The starting design is a nanobody that lies against strands of its target, a diacylglyceryl transferase from a Paracoccaceae bacterium, mainly through its CDR3 loop. All structures and binding changes here come from computation, with nothing measured at the bench.

Target: MLTNSYNQIDETQHPIDMVEELATLNSWDFNRITDDKIVMNVEALWRNYVLTLAISEEDKILKLVCSFEIKASKHSLSKIYETLNIINDLIWSGAFTYLPSENIIIYKYGLLLNHDYDLTDSQIDQILSDALTNCEGFYPSLQKVVWGGASPSEAIGIAMMPTQGEA

Starting nanobody: QVQLVESGGGLVQPGGSLRLSCAASGFTISDYDMYWVRQAPGKGPEWLSHMSPGDGSTKYTDSVKGRFTISRDNAKNTLYLQMNSLKPDDTAVYYCVADDSGKHLLFYWGQGTQVTVSS

The predicted pose of the binder on its target:
């Protein structure tokens, strides 16, 4: 009966509250760090991911980082960078980077926000799902490069098309 | 490499005081969000206090507000937690935590220092 009338008068739900609700529904281990920041530990098929979301009120941006460990040898480091460049060319949202000092792959995503954090539950769910799907989808390729001896293009499935060469 | 080393924990009687220190290296402490977090046996982590980068604004959880004070010394690159009026419920491992404020949203944890409040 009296349901969402207060939300229509600009008392919209805070995006980090929406993330907390989704984390609860998915039974993820999480910690609400501040009103504007939450960290989650998500166990998936390939890896355990650390998924952090924060609102920057100064810049009006929702920030997401999804990270997982992958330890590279000295010999695989340049291959990892090349693989990530290929991956980043294939995706439309977010970007991957590797931090060798931390042995961590990071997926970063940022969304510019309007006044009043004009985000829906389905948008938040999609943002979280895309981060996890991208990390899960490309992890096997990264593993092939790091431990499997594959070239970056073989690992991604872009065979016979060198980045700088022509046939 | 970011490193955080806590010290100053120990055994203290109820009503006593203790000061924890967290020596930071590999980064400038005033550029990061800094936290004190405690974890009692069998419980989840409790985020006690926060110090913002730059101006050093502070926030506290209700359970420690008025008894604990977070501070930093930028010249020594060290974070402190002054704990007064200690109670048995304050018994926990205390961690210094750094957040690289808007770059990677990575949390860096110290190894922790044990605080035990007991008669």
């Amino acid at each position: 009966m009296l349901t969402n009338s207060y939300n229509q008068i600009d008392e919209t739900q805070h995006p980090i509250d929406m993330v907390e609700e989704l984390a609860t529904l998915n039974s993820w281990d999480f910690n609400r760090i501040t009103d504007d920041k939450i960290v989650m530990n998500v166990e998936a098929l390939w890896r355990n991911y650390v998924l952090t979301l924060a609102i920057s009120e100064e810049d009006k941006i929702l920030k997401l980082v999804c990270s997982f460990e992958i330890k590279a040898s000295k010999h695989s480091l340049s291959k990892i960078y090349e693989t990530l460049n290929i991956i980043n060319d294939l995706i439309w949202s977010g970007a991957f980077t590797y931090l060798p000092s931390e042995n961590i792959i990071i997926y970063k995503y940022g969304l510019l926000l309007n006044h009043d954090y004009d985000l829906t539950d389905s948008q938040i769910d999609q943002i979280l799902s895309d981060a996890l799907t991208n990390c899960e989808g490309f992890y096997p390729s990264l593993q092939k490069v790091v431990w499997g001896g594959a070239s970056p293009s073989e690992a991604i499935g872009i065979a016979m098309m060198p980045t700088q060469g022509e046939a | 490499q970011v490193q955080l080393v806590e010290s100053g924990g120990g055994l203290v009687q109820p009503g006593g005081s203790l000061r924890l220190s967290c020596a930071a290296s590999g980064f400038t402490i005033s550029d990061y969000d800094m936290y004190w977090v405690r974890q009692a046996p069998g419980k989840g982590p409790e985020w006690l206090s926060h110090m913002s980068p730059g101006d050093g604004s502070t926030k506290y959880t209700d359970s420690v507000k008025g008894r604990f004070t977070i501070s930093r010394d930028n010249a020594k690159n060290t974070l402190y937690l002054q704990m007064n009026s200690l109670k048995p419920d304050d018994t926990a491992v205390y961690y210094c935590v750094a957040d690289d404020s808007g770059k990677h949203l990575l949390f860096y944890w110290g190894q922790g220092t044990q605080v035990t409040v007991s008669s």

Numbering is sequential along each chain, rather than by antibody convention, and mutations are always in the nanobody. Its CDR3 residues H104 through F107 rest on a largely nonpolar surface, while D33 and D99 pair with target K37, and Y35 and framework W47 touch target I33. This is our first baseline.

Which direction does predicted binding move with D33→W + Y35→W + K103→W + L106→V? D33 and Y35 are in CDR1; in CDR3, K103 makes a backbone hydrogen bond with target K108, and L106 touches target I106. Sharply downward, with no reliable pose. Three tryptophans may crowd the interface, but no single mutation can be blamed.

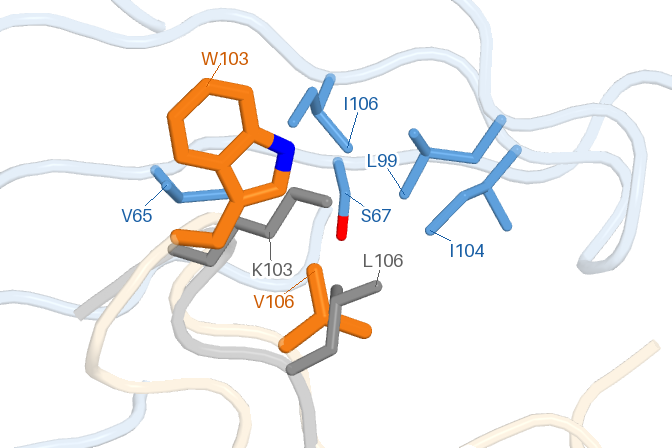
L106→V and K103→W near target L99, I104 and I106, with old side chains gray, new ones orange and target residues blue. Each close-up shows one of several predicted models, with close polar atoms joined by dashes; the text goes by what most predictions agree on, which may be fewer bonds.

Suppose the baseline acquires Y108→S, replacing the CDR3 tyrosine that leans on target E102 in a helix. Where would binding go? Downward, the model predicts. Serine makes no lasting contact and is probably too short.

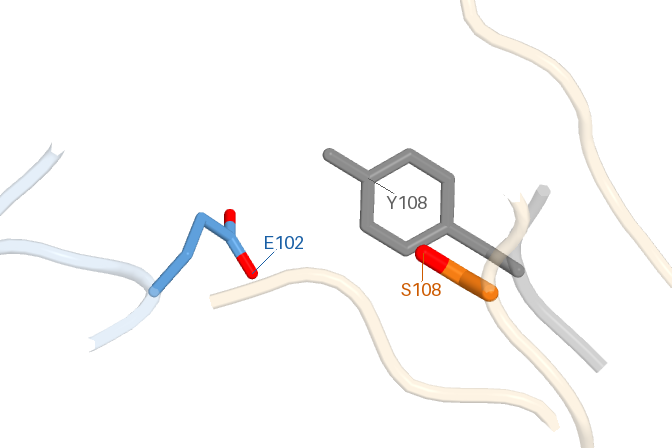
Y108→S beside target E102.

Is predicted binding tighter, looser or the same with Y35→N + D99→G + L105→T? These positions hold target I33, target K37, and the target patch of T52, A54, K63 and V65, respectively. Much looser. The mutant finds no convincing placement, plausibly because it gives up a charge pair and nonpolar surface together.

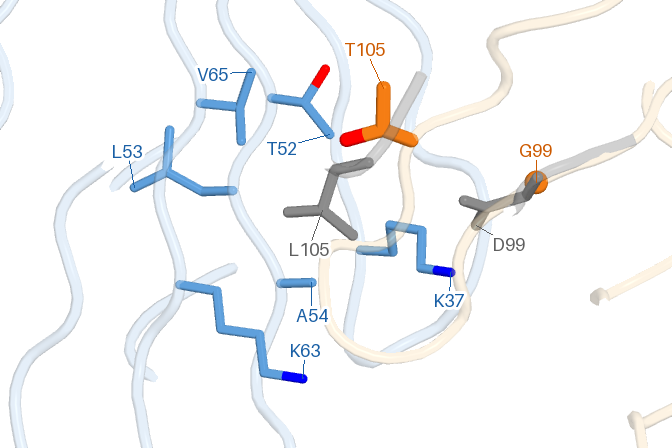
L105→T and D99→G overlaid on the baseline pose, near target K37, T52, A54 and V65.

Would you expect D55→T + S101→D + K103→R + H104→T to enhance affinity, reduce it or be neutral? D55 in CDR2 and S101 in CDR3 have no regular partners; K103 bonds to target K108, and H104 touches target L99 and I106. Affinity-enhancing, by prediction, so this becomes the baseline. R103 and T104 keep those contacts, and T55 adds none. D101 forms salt bridges with target K37 and K63 and a backbone hydrogen bond to K63, while Y108 gains a hydrogen bond to target E102. An acid between two lysines is an attractive explanation, though the four mutations share the credit.

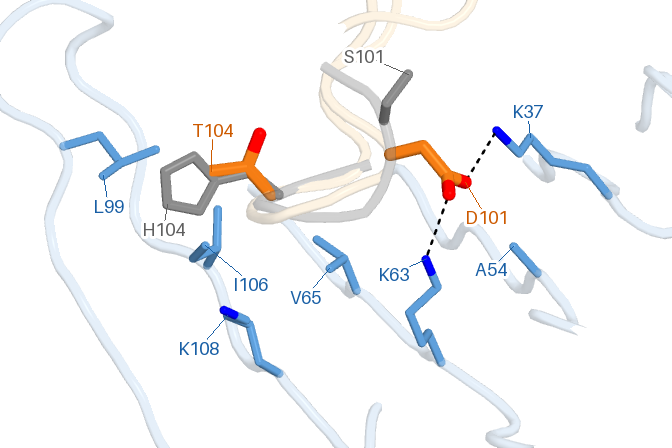
H104→T and S101→D among target K37, K63, L99 and I106.

Is T104→R, at the threonine resting on target L99 and I106, likely to harm binding? Yes, a loss is predicted. Arginine reaches the same residues, but a long, charged side chain may suit these nonpolar neighbors less well.

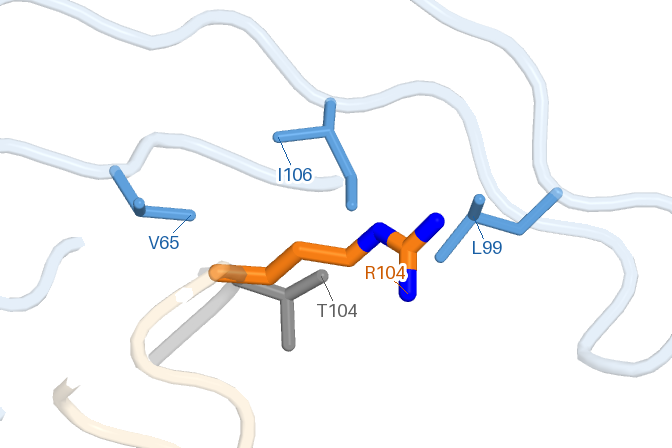
T104→R near target V65, L99 and I106.

Which way does modelled binding move with L105→K, at the leucine nestled against target T52, A54, K63 and V65? Steeply downward, and no dependable pose remains. Burying a positive charge on a mostly nonpolar patch, beside a target lysine, is probably costly.

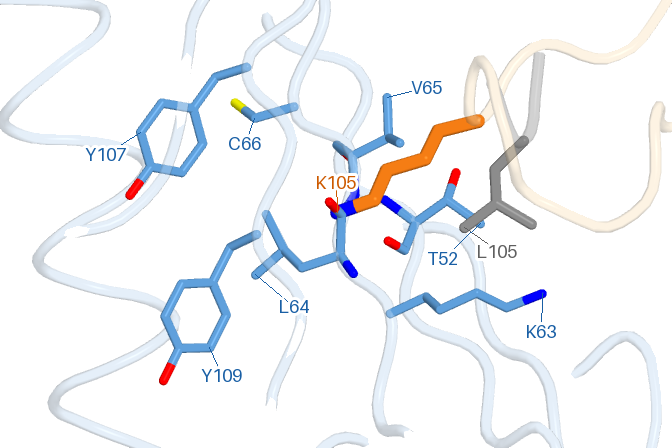
L105→K overlaid on the baseline pose, near target T52, K63 and V65.

Imagine Y35→D + D101→M + F107→H. Y35 touches target I33 and now hydrogen-bonds to target K37, D101 bridges the two lysines, and F107 touches target V39. Where would binding go? Far downward, most likely, as the model cannot settle on a complex. Losing the bridging acid or either original aromatic side chain could contribute.

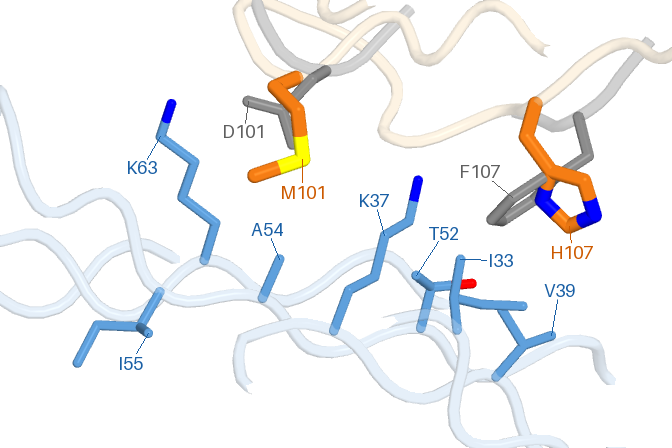
D101→M and F107→H near target I33, K37, V39 and K63.

What is your verdict on S52→K, at a CDR2 serine with no stable target contact? Tighter, the model says, and the lysine joins the baseline. It finds no steady partner either, although F107 picks up target I33. The contacts do not really explain the gain.

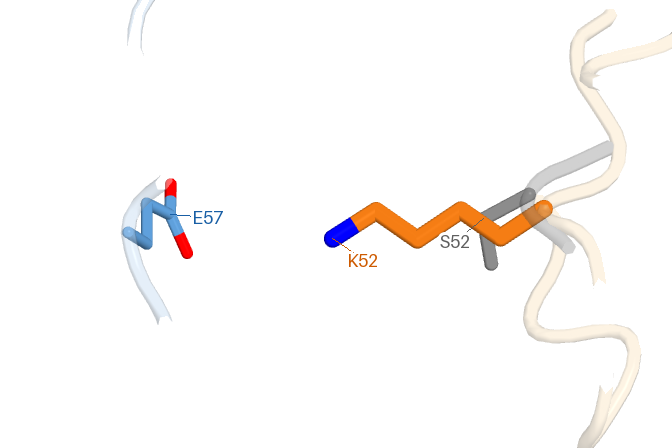
S52→K near target E57.

How would you classify D101→E + L105→I + F107→W + Y108→S? The outgoing CDR3 residues hold the target's lysine pair, its patch around V65, its I33, K37 and V39, and its E102, respectively. Strongly affinity-reducing in the prediction, with no credible pose. Three swaps conserve chemistry but alter shape, which may matter, and Y108→S has already cost something alone.

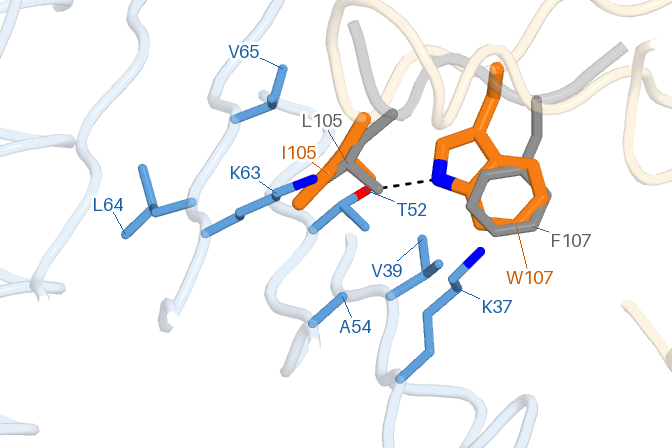
L105→I and F107→W near target K37, V39, T52 and V65.

Is Y108→M likely to be harmful, given that the tyrosine both touches and hydrogen-bonds to target E102? Yes, predicted binding falls. Methionine makes no lasting contact. L106 gains target I106, but D33 loses its salt bridge to target K37, and T104 loses target L99. Tyrosine's ring and hydroxyl seem to supply something that neither serine nor methionine can.

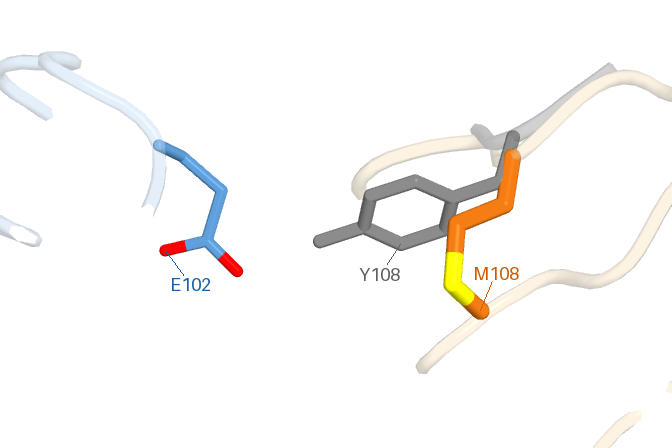
Y108→M beside target E102.

In which direction does T104→W, again over target L99 and I106, move computed binding? Downward. Tryptophan keeps both contacts, but Y108 loses its hydrogen bond to target E102. As with arginine, extra bulk may unsettle the loop.

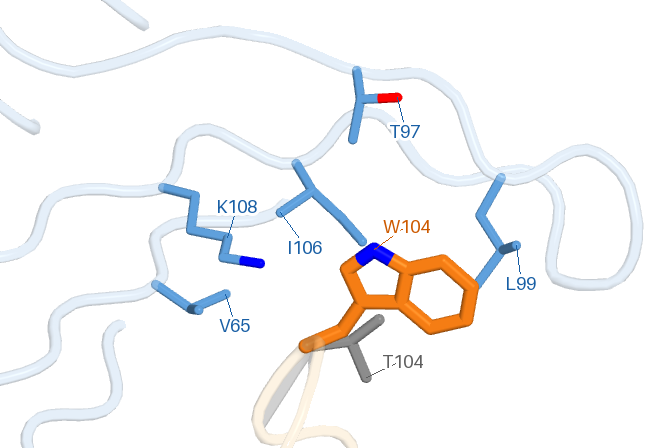
T104→W near target L99, I106 and K108.

If the baseline took on Y35→H + L105→F + Y108→G, replacing the residues that meet target I33 and K37, the V65 patch, and E102, where would binding head? Far downward, by prediction, without a trustworthy pose. Phenylalanine may overfill the leucine's site, though the two lost tyrosines confound that reading.

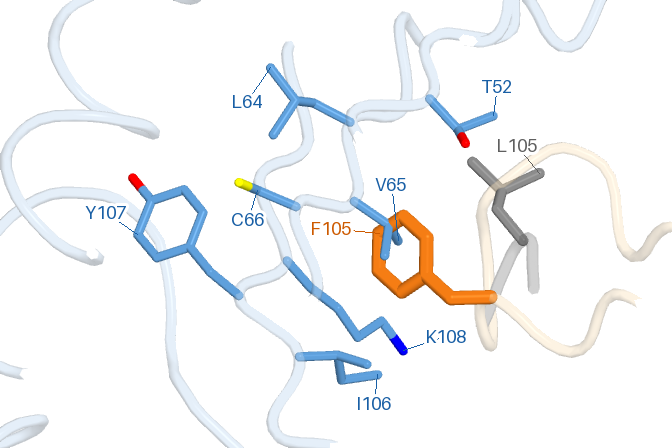
L105→F overlaid on the baseline pose, near target T52, V65 and I106.

Should we expect tighter, looser or unchanged binding from F107→Y, at the ring lying on target I33, K37 and V39? Much looser, according to the model. Tyrosine keeps I33 and V39 but leaves K37, and L106 gains target I106. These small shifts hardly explain the drop; perhaps the hydroxyl is buried without a partner.

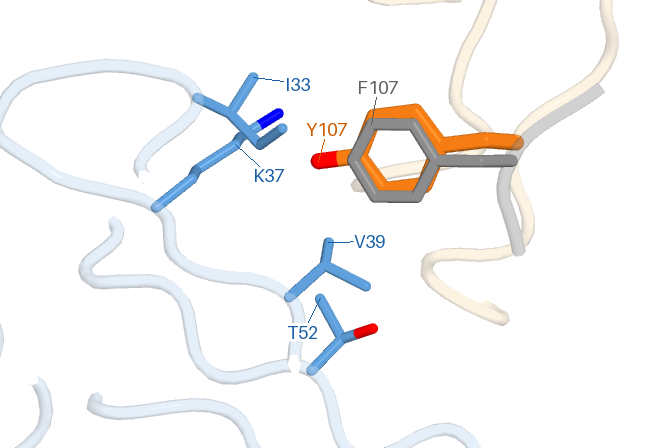
F107→Y among target I33, K37, V39 and T52.

Does P53→S + G54→K + G102→A enhance affinity, reduce it or leave it alone? None of these residues, two in CDR2 and one in CDR3, steadily touches the target. It is predicted to enhance affinity, and all three mutations enter the baseline. K54 forms a salt bridge with D59 in a target loop. S53 and A102 make no regular contact, but could contribute through loop shape.

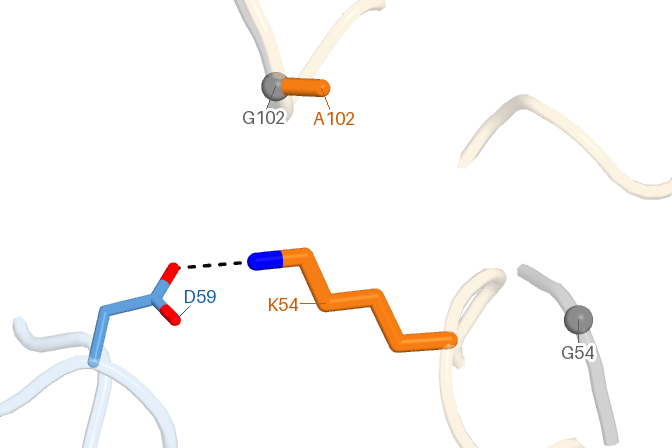
G54→K and G102→A, shown with target D59.

Is D101→Q, at the aspartate bridging target K37 and K63, likely to hurt binding? Yes, and the predicted loss is large. Glutamine hydrogen-bonds to K37 and keeps the backbone bond to K63, but both salt bridges vanish. This single mutation suggests that the negative charge matters, although glutamine is also longer.

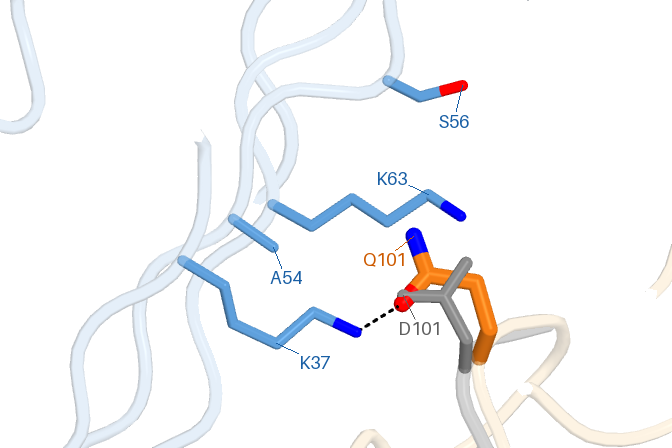
D101→Q near target K37 and K63.

Where does predicted binding move with S53→P + T55→S + D101→S + T104→H? S53 has no partner, T55 now touches target E58, D101 holds the lysines, and T104 rests on target L99 and I106. Downward. H104 keeps those contacts and F107 regains target K37, but S55 loses target E58, S101 keeps only the backbone bond, and K54 parts from target D59. The missing salt bridges are a plausible cause.

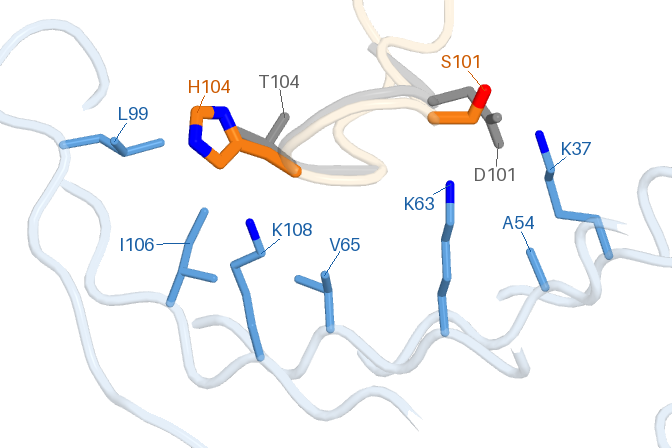
T104→H and D101→S among target K37, K63, L99 and I106.

The best design therefore carries S52→K + P53→S + G54→K + D55→T + S101→D + G102→A + K103→R + H104→T. Its interface is modelled with confidence, and its predicted binding is far better than the starting design's.

Final nanobody: QVQLVESGGGLVQPGGSLRLSCAASGFTISDYDMYWVRQAPGKGPEWLSHMKSKTGSTKYTDSVKGRFTISRDNAKNTLYLQMNSLKPDDTAVYYCVADDDARTLLFYWGQGTQVTVSS

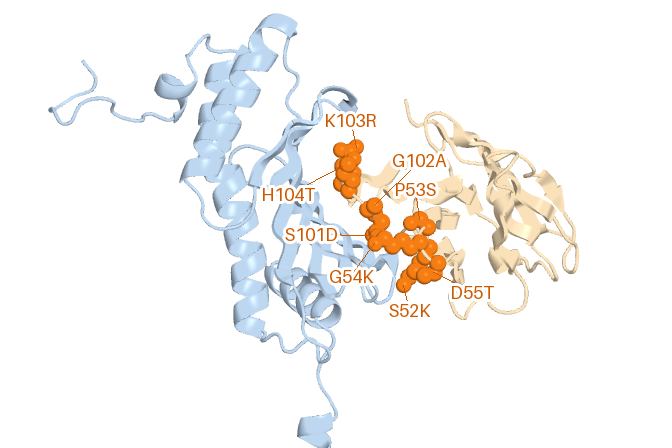
The final complex, with the target pale blue, the nanobody pale orange and side chains that differ from the start as orange spheres.

So what does this target want? The predictions favor acids around its lysines: nanobody D101 between target K37 and K63, supported by D33 and D99 at K37. They favor leucine at nanobody position 105 on the target's V65 patch, phenylalanine at 107 over target I33 and V39, a compact threonine at 104, and tyrosine at 108 for target E102. Nanobody Y35 and W47 cover target I33, though neither is tested alone. In CDR2, they favor lysine at 52 and, with less direct evidence, lysine at 54 facing target D59. They argue against a neutral residue at 101, long or bulky ones at 104, a positive charge at 105, a hydroxyl on the ring at 107, and giving up the tyrosine at 108.